# A nanobody against goby S100-Z-like protein

A glutamate ends the target chain shown here, placing negative charge beside a largely helical patch of methionines, leucines and phenylalanine. The target is an S100-Z-like protein from Gobiidae, possibly one domain of it, and the binder is a nanobody.

Target sequence: MPKLAQGMATIKQVFDEYAKGDNQLSKAELSELLRKEFGMEPGQNAAADKMFNALDQDKSNSIDFKEFVTFVASLTLILNE

Starting nanobody: DVQLVESGGGLVQAGGSLRVSCAASGRTDDIFAMGWFRQAPGKEREFVAAIRFFVRKLYYADSVKGRFTISRDSAKNTVYLQMNSLKPEDTAVYYCAANTSPFSINLRRESKYDYWGQGTQVTVSS

Predicted complex (target, then binder):
Amino acid sequence: MPKLAQGMATIKQVFDEYAKGDNQLSKAELSELLRKEFGMEPGQNAAADKMFNALDQDKSNSIDFKEFVTFVASLTLILNE
Amino acid sequence: DVQLVESGGGLVQAGGSLRVSCAASGRTDDIFAMGWFRQAPGKEREFVAAIRFFVRKLYYADSVKGRFTISRDSAKNTVYLQMNSLKPEDTAVYYCAANTSPFSINLRRESKYDYWGQGTQVTVSS
Repeated sequence: MPKLAQGMATIKQVFDEYAKGDNQLSKAELSELLRKEFGMEPGQNAAADKMFNALDQDKSNSIDFKEFVTFVASLTLILNE
Repeated sequence: DVQLVESGGGLVQAGGSLRVSCAASGRTDDIFAMGWFRQAPGKEREFVAAIRFFVRKLYYADSVKGRFTISRDSAKNTVYLQMNSLKPEDTAVYYCAANTSPFSINLRRESKYDYWGQGTQVTVSS
């Protein structure tokens, strides 16, 4: 599989794992994803809420895959500083 | 909504050490990073060090690498700057700053920080 296609497939698989099959991440699901996949400390609930609200551009109280990809791109930039 | 108070500044001999602290209060859950800046008389304020809260990354100005260490006590919402091997050129007012934007990059820039302390004077005598 080409590198870009494999990378996107991995991102989609992680999204689907936490979205529990409804193609949307709730605040709780995003918080768990951040904890397990990025090692965020317990007790950062307000920070996780702030990140969720920044990603929830359409105010749906959930984030879709497009918003999640924007999130991953942003974290990639931070991690590679 | 975020208040930052620096402490620990003072007079120290060249070659000595000093630790300054920054205590955050208010809406501290909104903080994603904290940084230290300094301003010497007649000079522009410059970046010293920063620490991210979620991803444990540390940043230092080249002029302080190997001599200064930034650290965090998350239980006390306090960030420290340990300054060793101090030089007269380190004399400045040291400011603590907080970043409250979850996706900020390039934390060396002042514009990334939304809240600032009043500063603490560090004077290094020869």

Numbering is sequential along each chain, rather than by an antibody scheme. All structures are computed, and each outcome comes from comparing predicted interfaces, with nothing measured. Swaps are always in the binder, and the starting nanobody serves as the current lead until a design improves on it.

## 1. N106->K

N106 in CDR3 hydrogen-bonds through its backbone to the target's terminal E81. The predicted effect of N106->K on binding is neutral, so the lead stands. Lysine keeps that bond but forms no salt bridge with E81, suggesting that the backbone matters more here than the side chain.

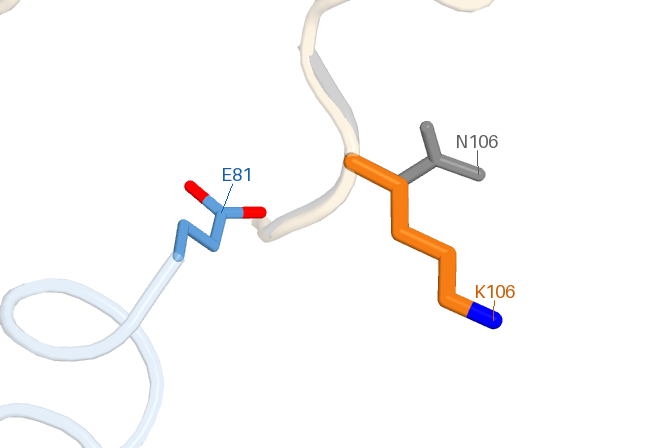
N106->K beside target E81, with the old side chain gray, the new one orange and target residues blue. Each close-up shows one of several predicted models, with close polar atoms joined by dashes; a bond that most other predictions lack is treated as absent in the text.

## 2. S101->A

S101 in CDR3 has no steady contact with the target. The S101->A variant is predicted to bind as well as the current lead and is not kept. Alanine makes no steady contact either, so the lost hydroxyl appears dispensable.

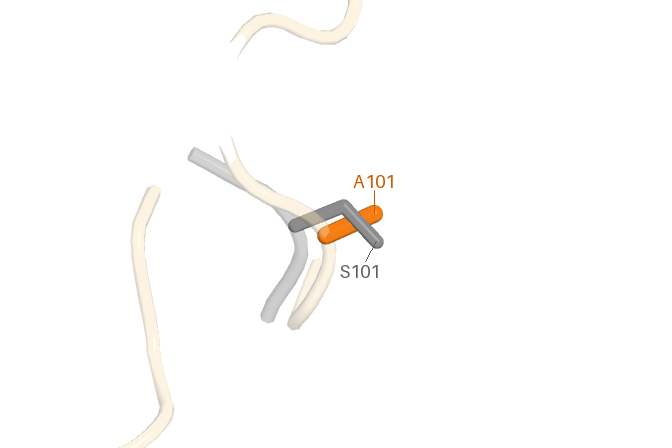
S101->A, with no target residue near enough to draw.

## 3. F54->Y, K57->R and P102->K

In CDR2, F54 rests against target M40, Q44 and A47, while K57 hydrogen-bonds to the backbone of target L79 and E81. P102 in CDR3 grazes target K50, M51, A54 and I78. The prediction for the three swaps is unfavorable, and they are dropped. The model cannot place this binder reliably. Adding a hydroxyl and a charge near nonpolar surface may be costly, but no single swap can be blamed.

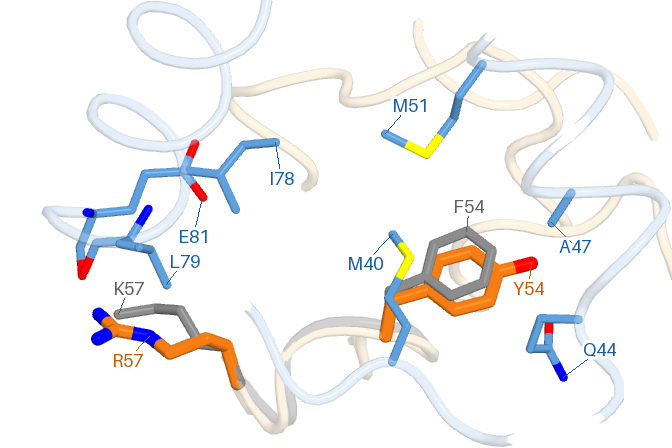
F54->Y and K57->R laid onto the earlier pose, with target M40, Q44, A47, M51, I78, L79 and E81.

## 4. V55->E

V55 in CDR2 lies against target L79. With V55->E, predicted affinity is neither gained nor lost, and valine stays. Glutamate leans on target L75 and I78 instead, perhaps using its methylene groups to replace valine's nonpolar contact.

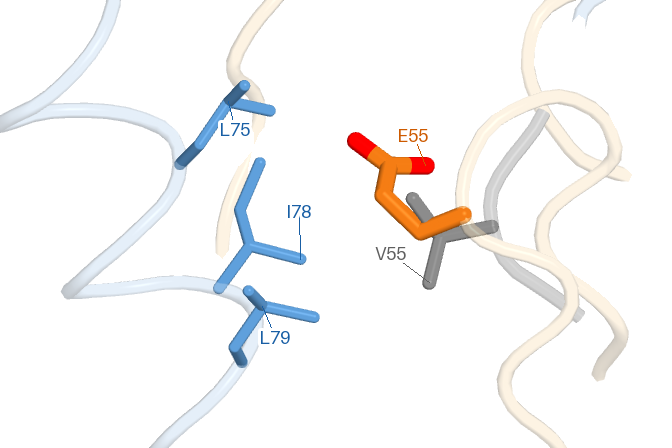
V55->E with target L75, I78 and L79.

## 5. I105->P

I105 in CDR3 contacts target L77. The binder with I105->P matches the current lead in modelled binding and does not replace it. Proline only brushes target E81, which suggests that the L77 contact contributes little.

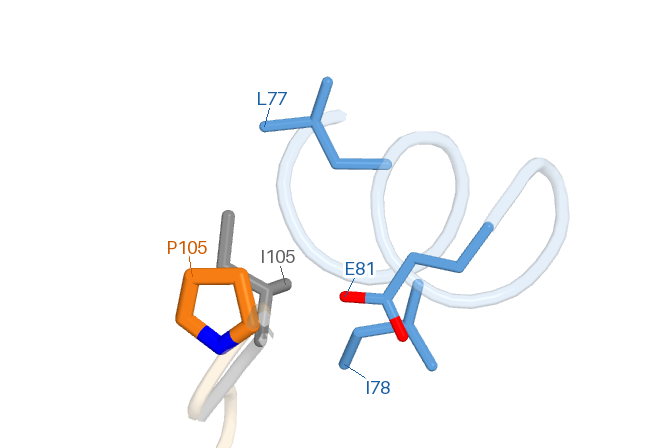
I105->P with target L77, I78 and E81.

## 6. S101->D

This swap puts an acid at CDR3's S101, which lacks a steady target partner. Predicted binding stays put, and so does the lead. Aspartate finds no partner either, so, like alanine, it probably leaves the interface undisturbed.

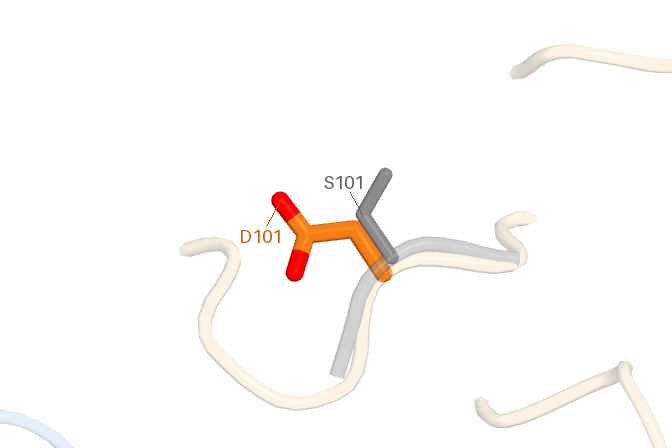
S101->D, with the old binder laid onto the new pose and no target residue within drawing range.

## 7. T100->Y

T100 in CDR3 makes a backbone hydrogen bond to target K50. The computed effect of T100->Y on binding is favorable, and this design becomes the current lead. The bond persists, while in CDR1 D30 now settles against target A46 and K50, and R27 comes near the similarly charged K50. Tyrosine adds no contact of its own, so it may help indirectly by positioning the loops.

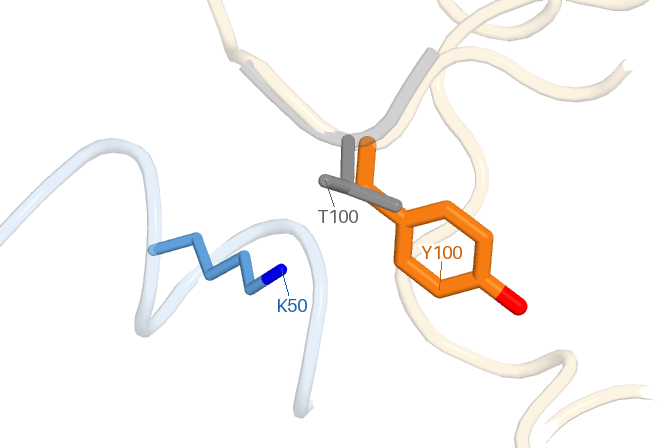
T100->Y beside target K50.

## 8. D29->W, F54->T and F103->S

In the current lead, CDR1's D29 touches target A46, and F54 touches target M51. F103 in CDR3 nestles among target M51, L55, F71 and S74. This variant is predicted to be a far weaker binder and is discarded. It has no dependable pose. Removing F103's ring from a hydrophobic pocket is a plausible cause, although the other swaps could contribute.

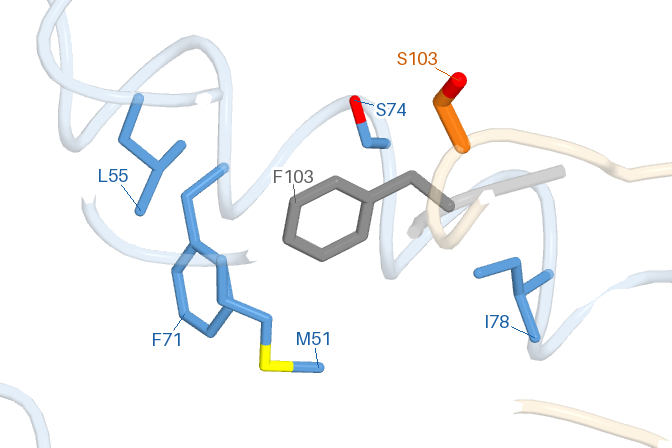
F103->S laid onto the earlier pose, with target M51, L55, F71, S74 and I78.

## 9. K57->V, Y100->W and S104->W

K57 bonds to the target backbone at L79 and E81, Y100's backbone bonds to target K50, and S104 in CDR3 skims target I78. The binding forecast for this combination is strongly unfavorable, leaving the lead unchanged. No trustworthy complex emerges. Valine cannot supply lysine's side-chain hydrogen bonds, and the tryptophans may crowd CDR3, but these effects cannot be separated.

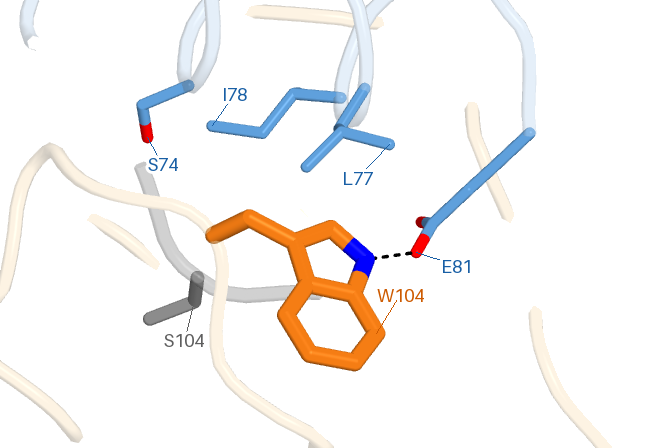
S104->W with target S74, L77, I78 and E81.

## 10. D29->H, D30->Q and R52->G

D29 and D30 both touch target A46, and D30 also forms a salt bridge with target K50. R52 in CDR2 lies along target I78 and pairs with E81. With these swaps, much predicted affinity is lost, and none is kept. The binder's placement is uncertain. Losing charge pairs on both sides of the site could explain the fall, though neither loss is tested alone.

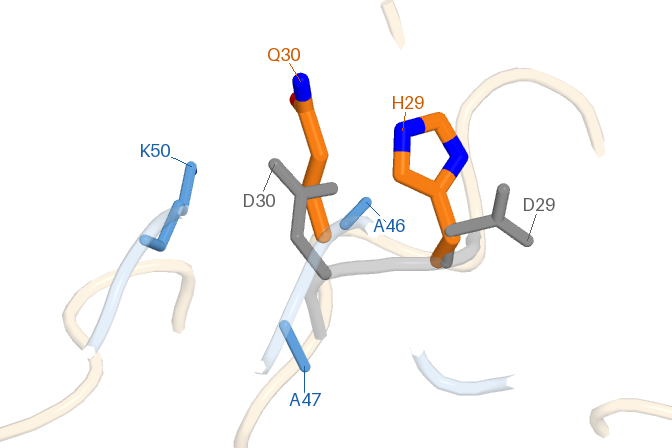
D30->Q and D29->H laid onto the earlier pose, with target A46, A47 and K50.

## 11. F54->V, S104->D and N106->D

F54 sits against target M51, S104 lightly touches target I78, and N106's backbone bonds to target E81. The binder with all three swaps is predicted to outbind the current lead and takes its place.

V54 contacts target L34, M40 and M51, while binder V55 gains target F38 and binder P102 gains target M51. D104 still only skims I78, and D106 keeps the backbone bond despite sitting near E81's negative charge. A smaller nonpolar residue at 54 may let CDR2 seat more closely, but the credit belongs to the set.

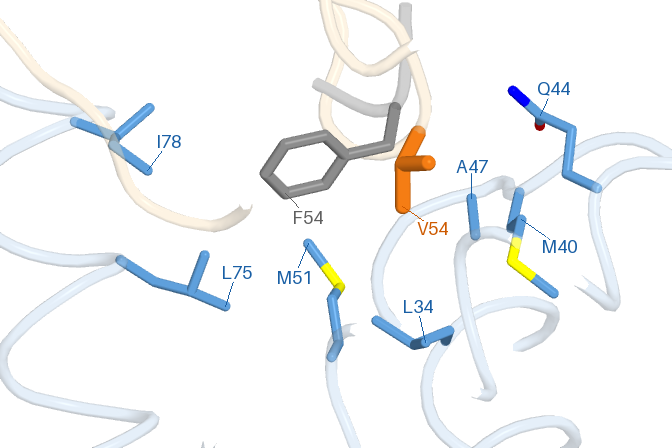
F54->V with target L34, M40, Q44, A47, M51, L75 and I78.

## 12. F32->R

F32 in CDR1 covers target A47, K50 and M51. With F32->R, predicted binding goes down sharply, and the swap is rejected. The model finds no convincing pose. Arginine would put a positive charge against nonpolar surface and next to K50, a likely mismatch on both counts.

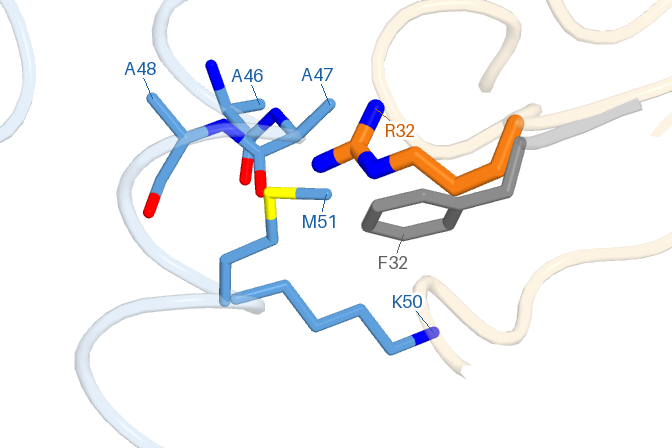
F32->R laid onto the earlier pose, with target A46, A47, A48, K50 and M51.

## 13. V54->W

V54 fits against target L34, M40 and M51. The predicted effect of V54->W on binding is detrimental, so valine remains. Tryptophan keeps M40 and M51 and reaches target F71 and L75, but it loses L34, and binder V55 loses target F38 and L79. The large ring seems to win its contacts at its neighbor's expense.

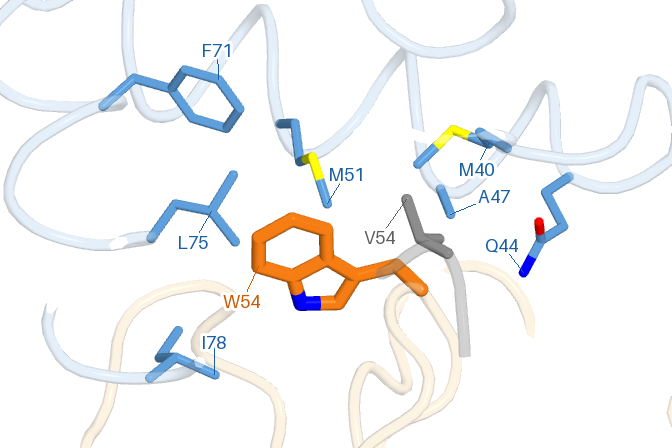
V54->W with target M40, Q44, A47, M51, F71, L75 and I78.

## 14. F32->M

This swap again replaces F32, which lies over target A47, K50 and M51. The F32->M variant is a stronger predicted binder and becomes the current lead. Methionine touches the same residues, while binder D30 adds a backbone hydrogen bond to target K50 and V54 reaches target Q44. A flexible, uncharged chain may follow this surface better than a rigid ring, without arginine's charge penalty.

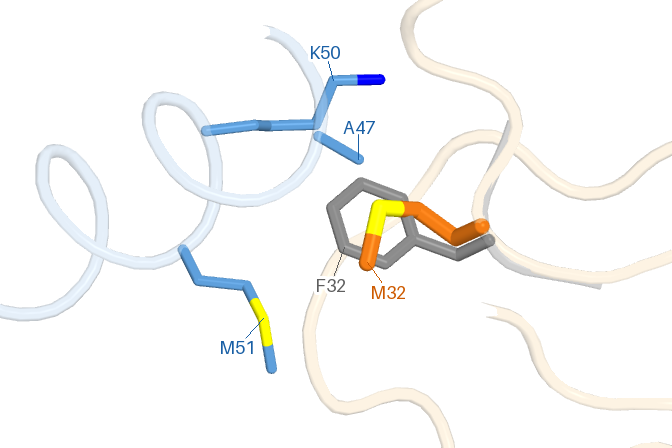
F32->M with target A47, K50 and M51.

## 15. F53->L, P102->I and D106->K

F53 in CDR2 grazes target Q44, P102 rests on target K50 and M51, and D106's backbone bonds to target E81. The prediction for this trio is unfavorable, and the lead holds.

L53 engages target E41 and Q44, I102 and K106 keep their predecessors' partners, and CDR1 gains contacts. However, M32 loses target K50, V54 loses target Q44, and the binder's framework S74 loses a hydrogen bond to target E41. These mixed changes do not clearly explain the decline.

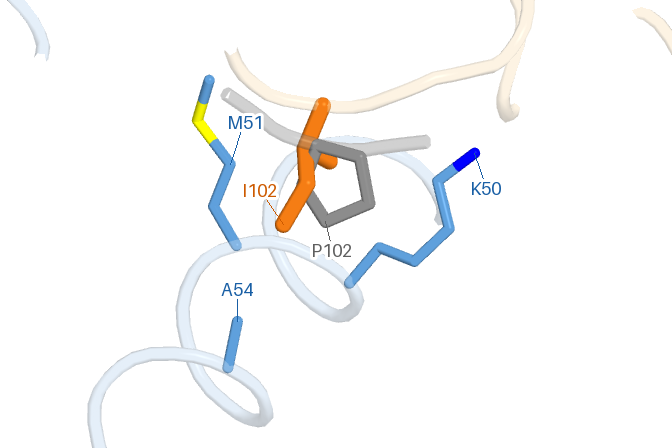
P102->I with target K50, M51 and A54.

## 16. Y59->P

Y59 in CDR2 both lies against target E81 and hydrogen-bonds to it. As a result of Y59->P, predicted affinity is lost, and tyrosine is retained. Proline hardly reaches E81, and binder I105 shifts from target E81 to L77. The missing ring and hydrogen bond probably matter, and proline may also distort the local backbone.

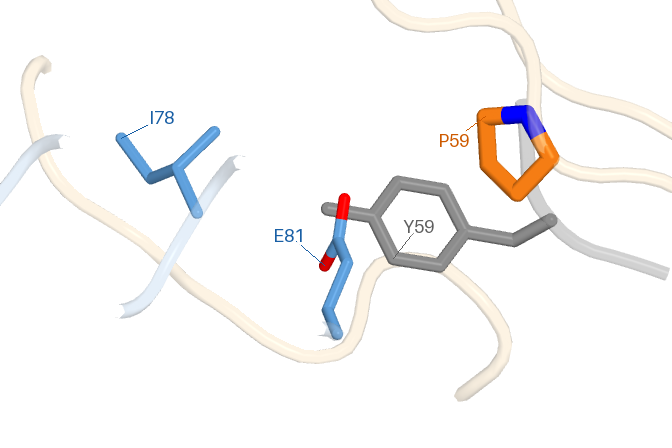
Y59->P with target I78 and E81.

## What this target favors

The best design is design 14, carrying F32->M, F54->V, T100->Y, S104->D and N106->D. It has a confidently modelled interface and is predicted to bind far better than the starting nanobody.

Final nanobody: DVQLVESGGGLVQAGGSLRVSCAASGRTDDIMAMGWFRQAPGKEREFVAAIRFVVRKLYYADSVKGRFTISRDSAKNTVYLQMNSLKPEDTAVYYCAANYSPFDIDLRRESKYDYWGQGTQVTVSS

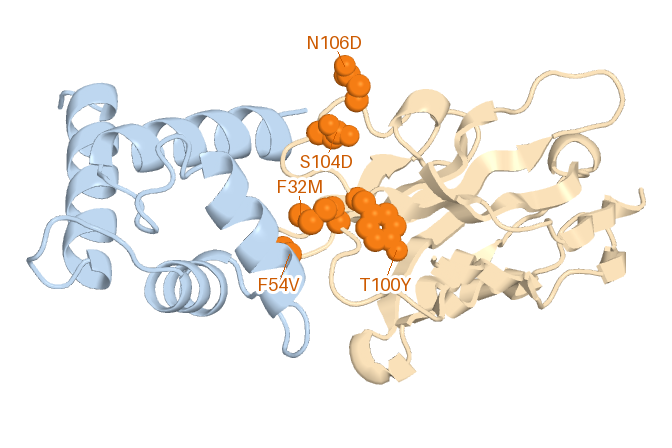
The final complex, with the target pale blue, the binder pale orange and side chains that differ from the start as orange spheres.

The predictions favor nonpolar side chains around target M51. At binder position 32, methionine is preferred to phenylalanine, and at 54, compact valine is preferred to tryptophan. F103 occupies the pocket lined by target M51, L55, F71 and L75, although its contribution is never isolated.

Polar contacts frame this core. Target E81 is met by binder R52 and Y59, with K57 bonding to the nearby L79 backbone. Target K50 is met by binder D30 and the backbone of Y100, where tyrosine is favored over threonine. Target E41 pairs with the binder's framework R72 and S74.

Binder positions 55, 101, 105 and 106 tolerate the single swaps tried, without predicted gain. The predictions argue against arginine at 32, tryptophan at 54 and proline at 59. On the weaker evidence of combined swaps, they also discourage removing F103's ring or the charges of D30, R52 and K57.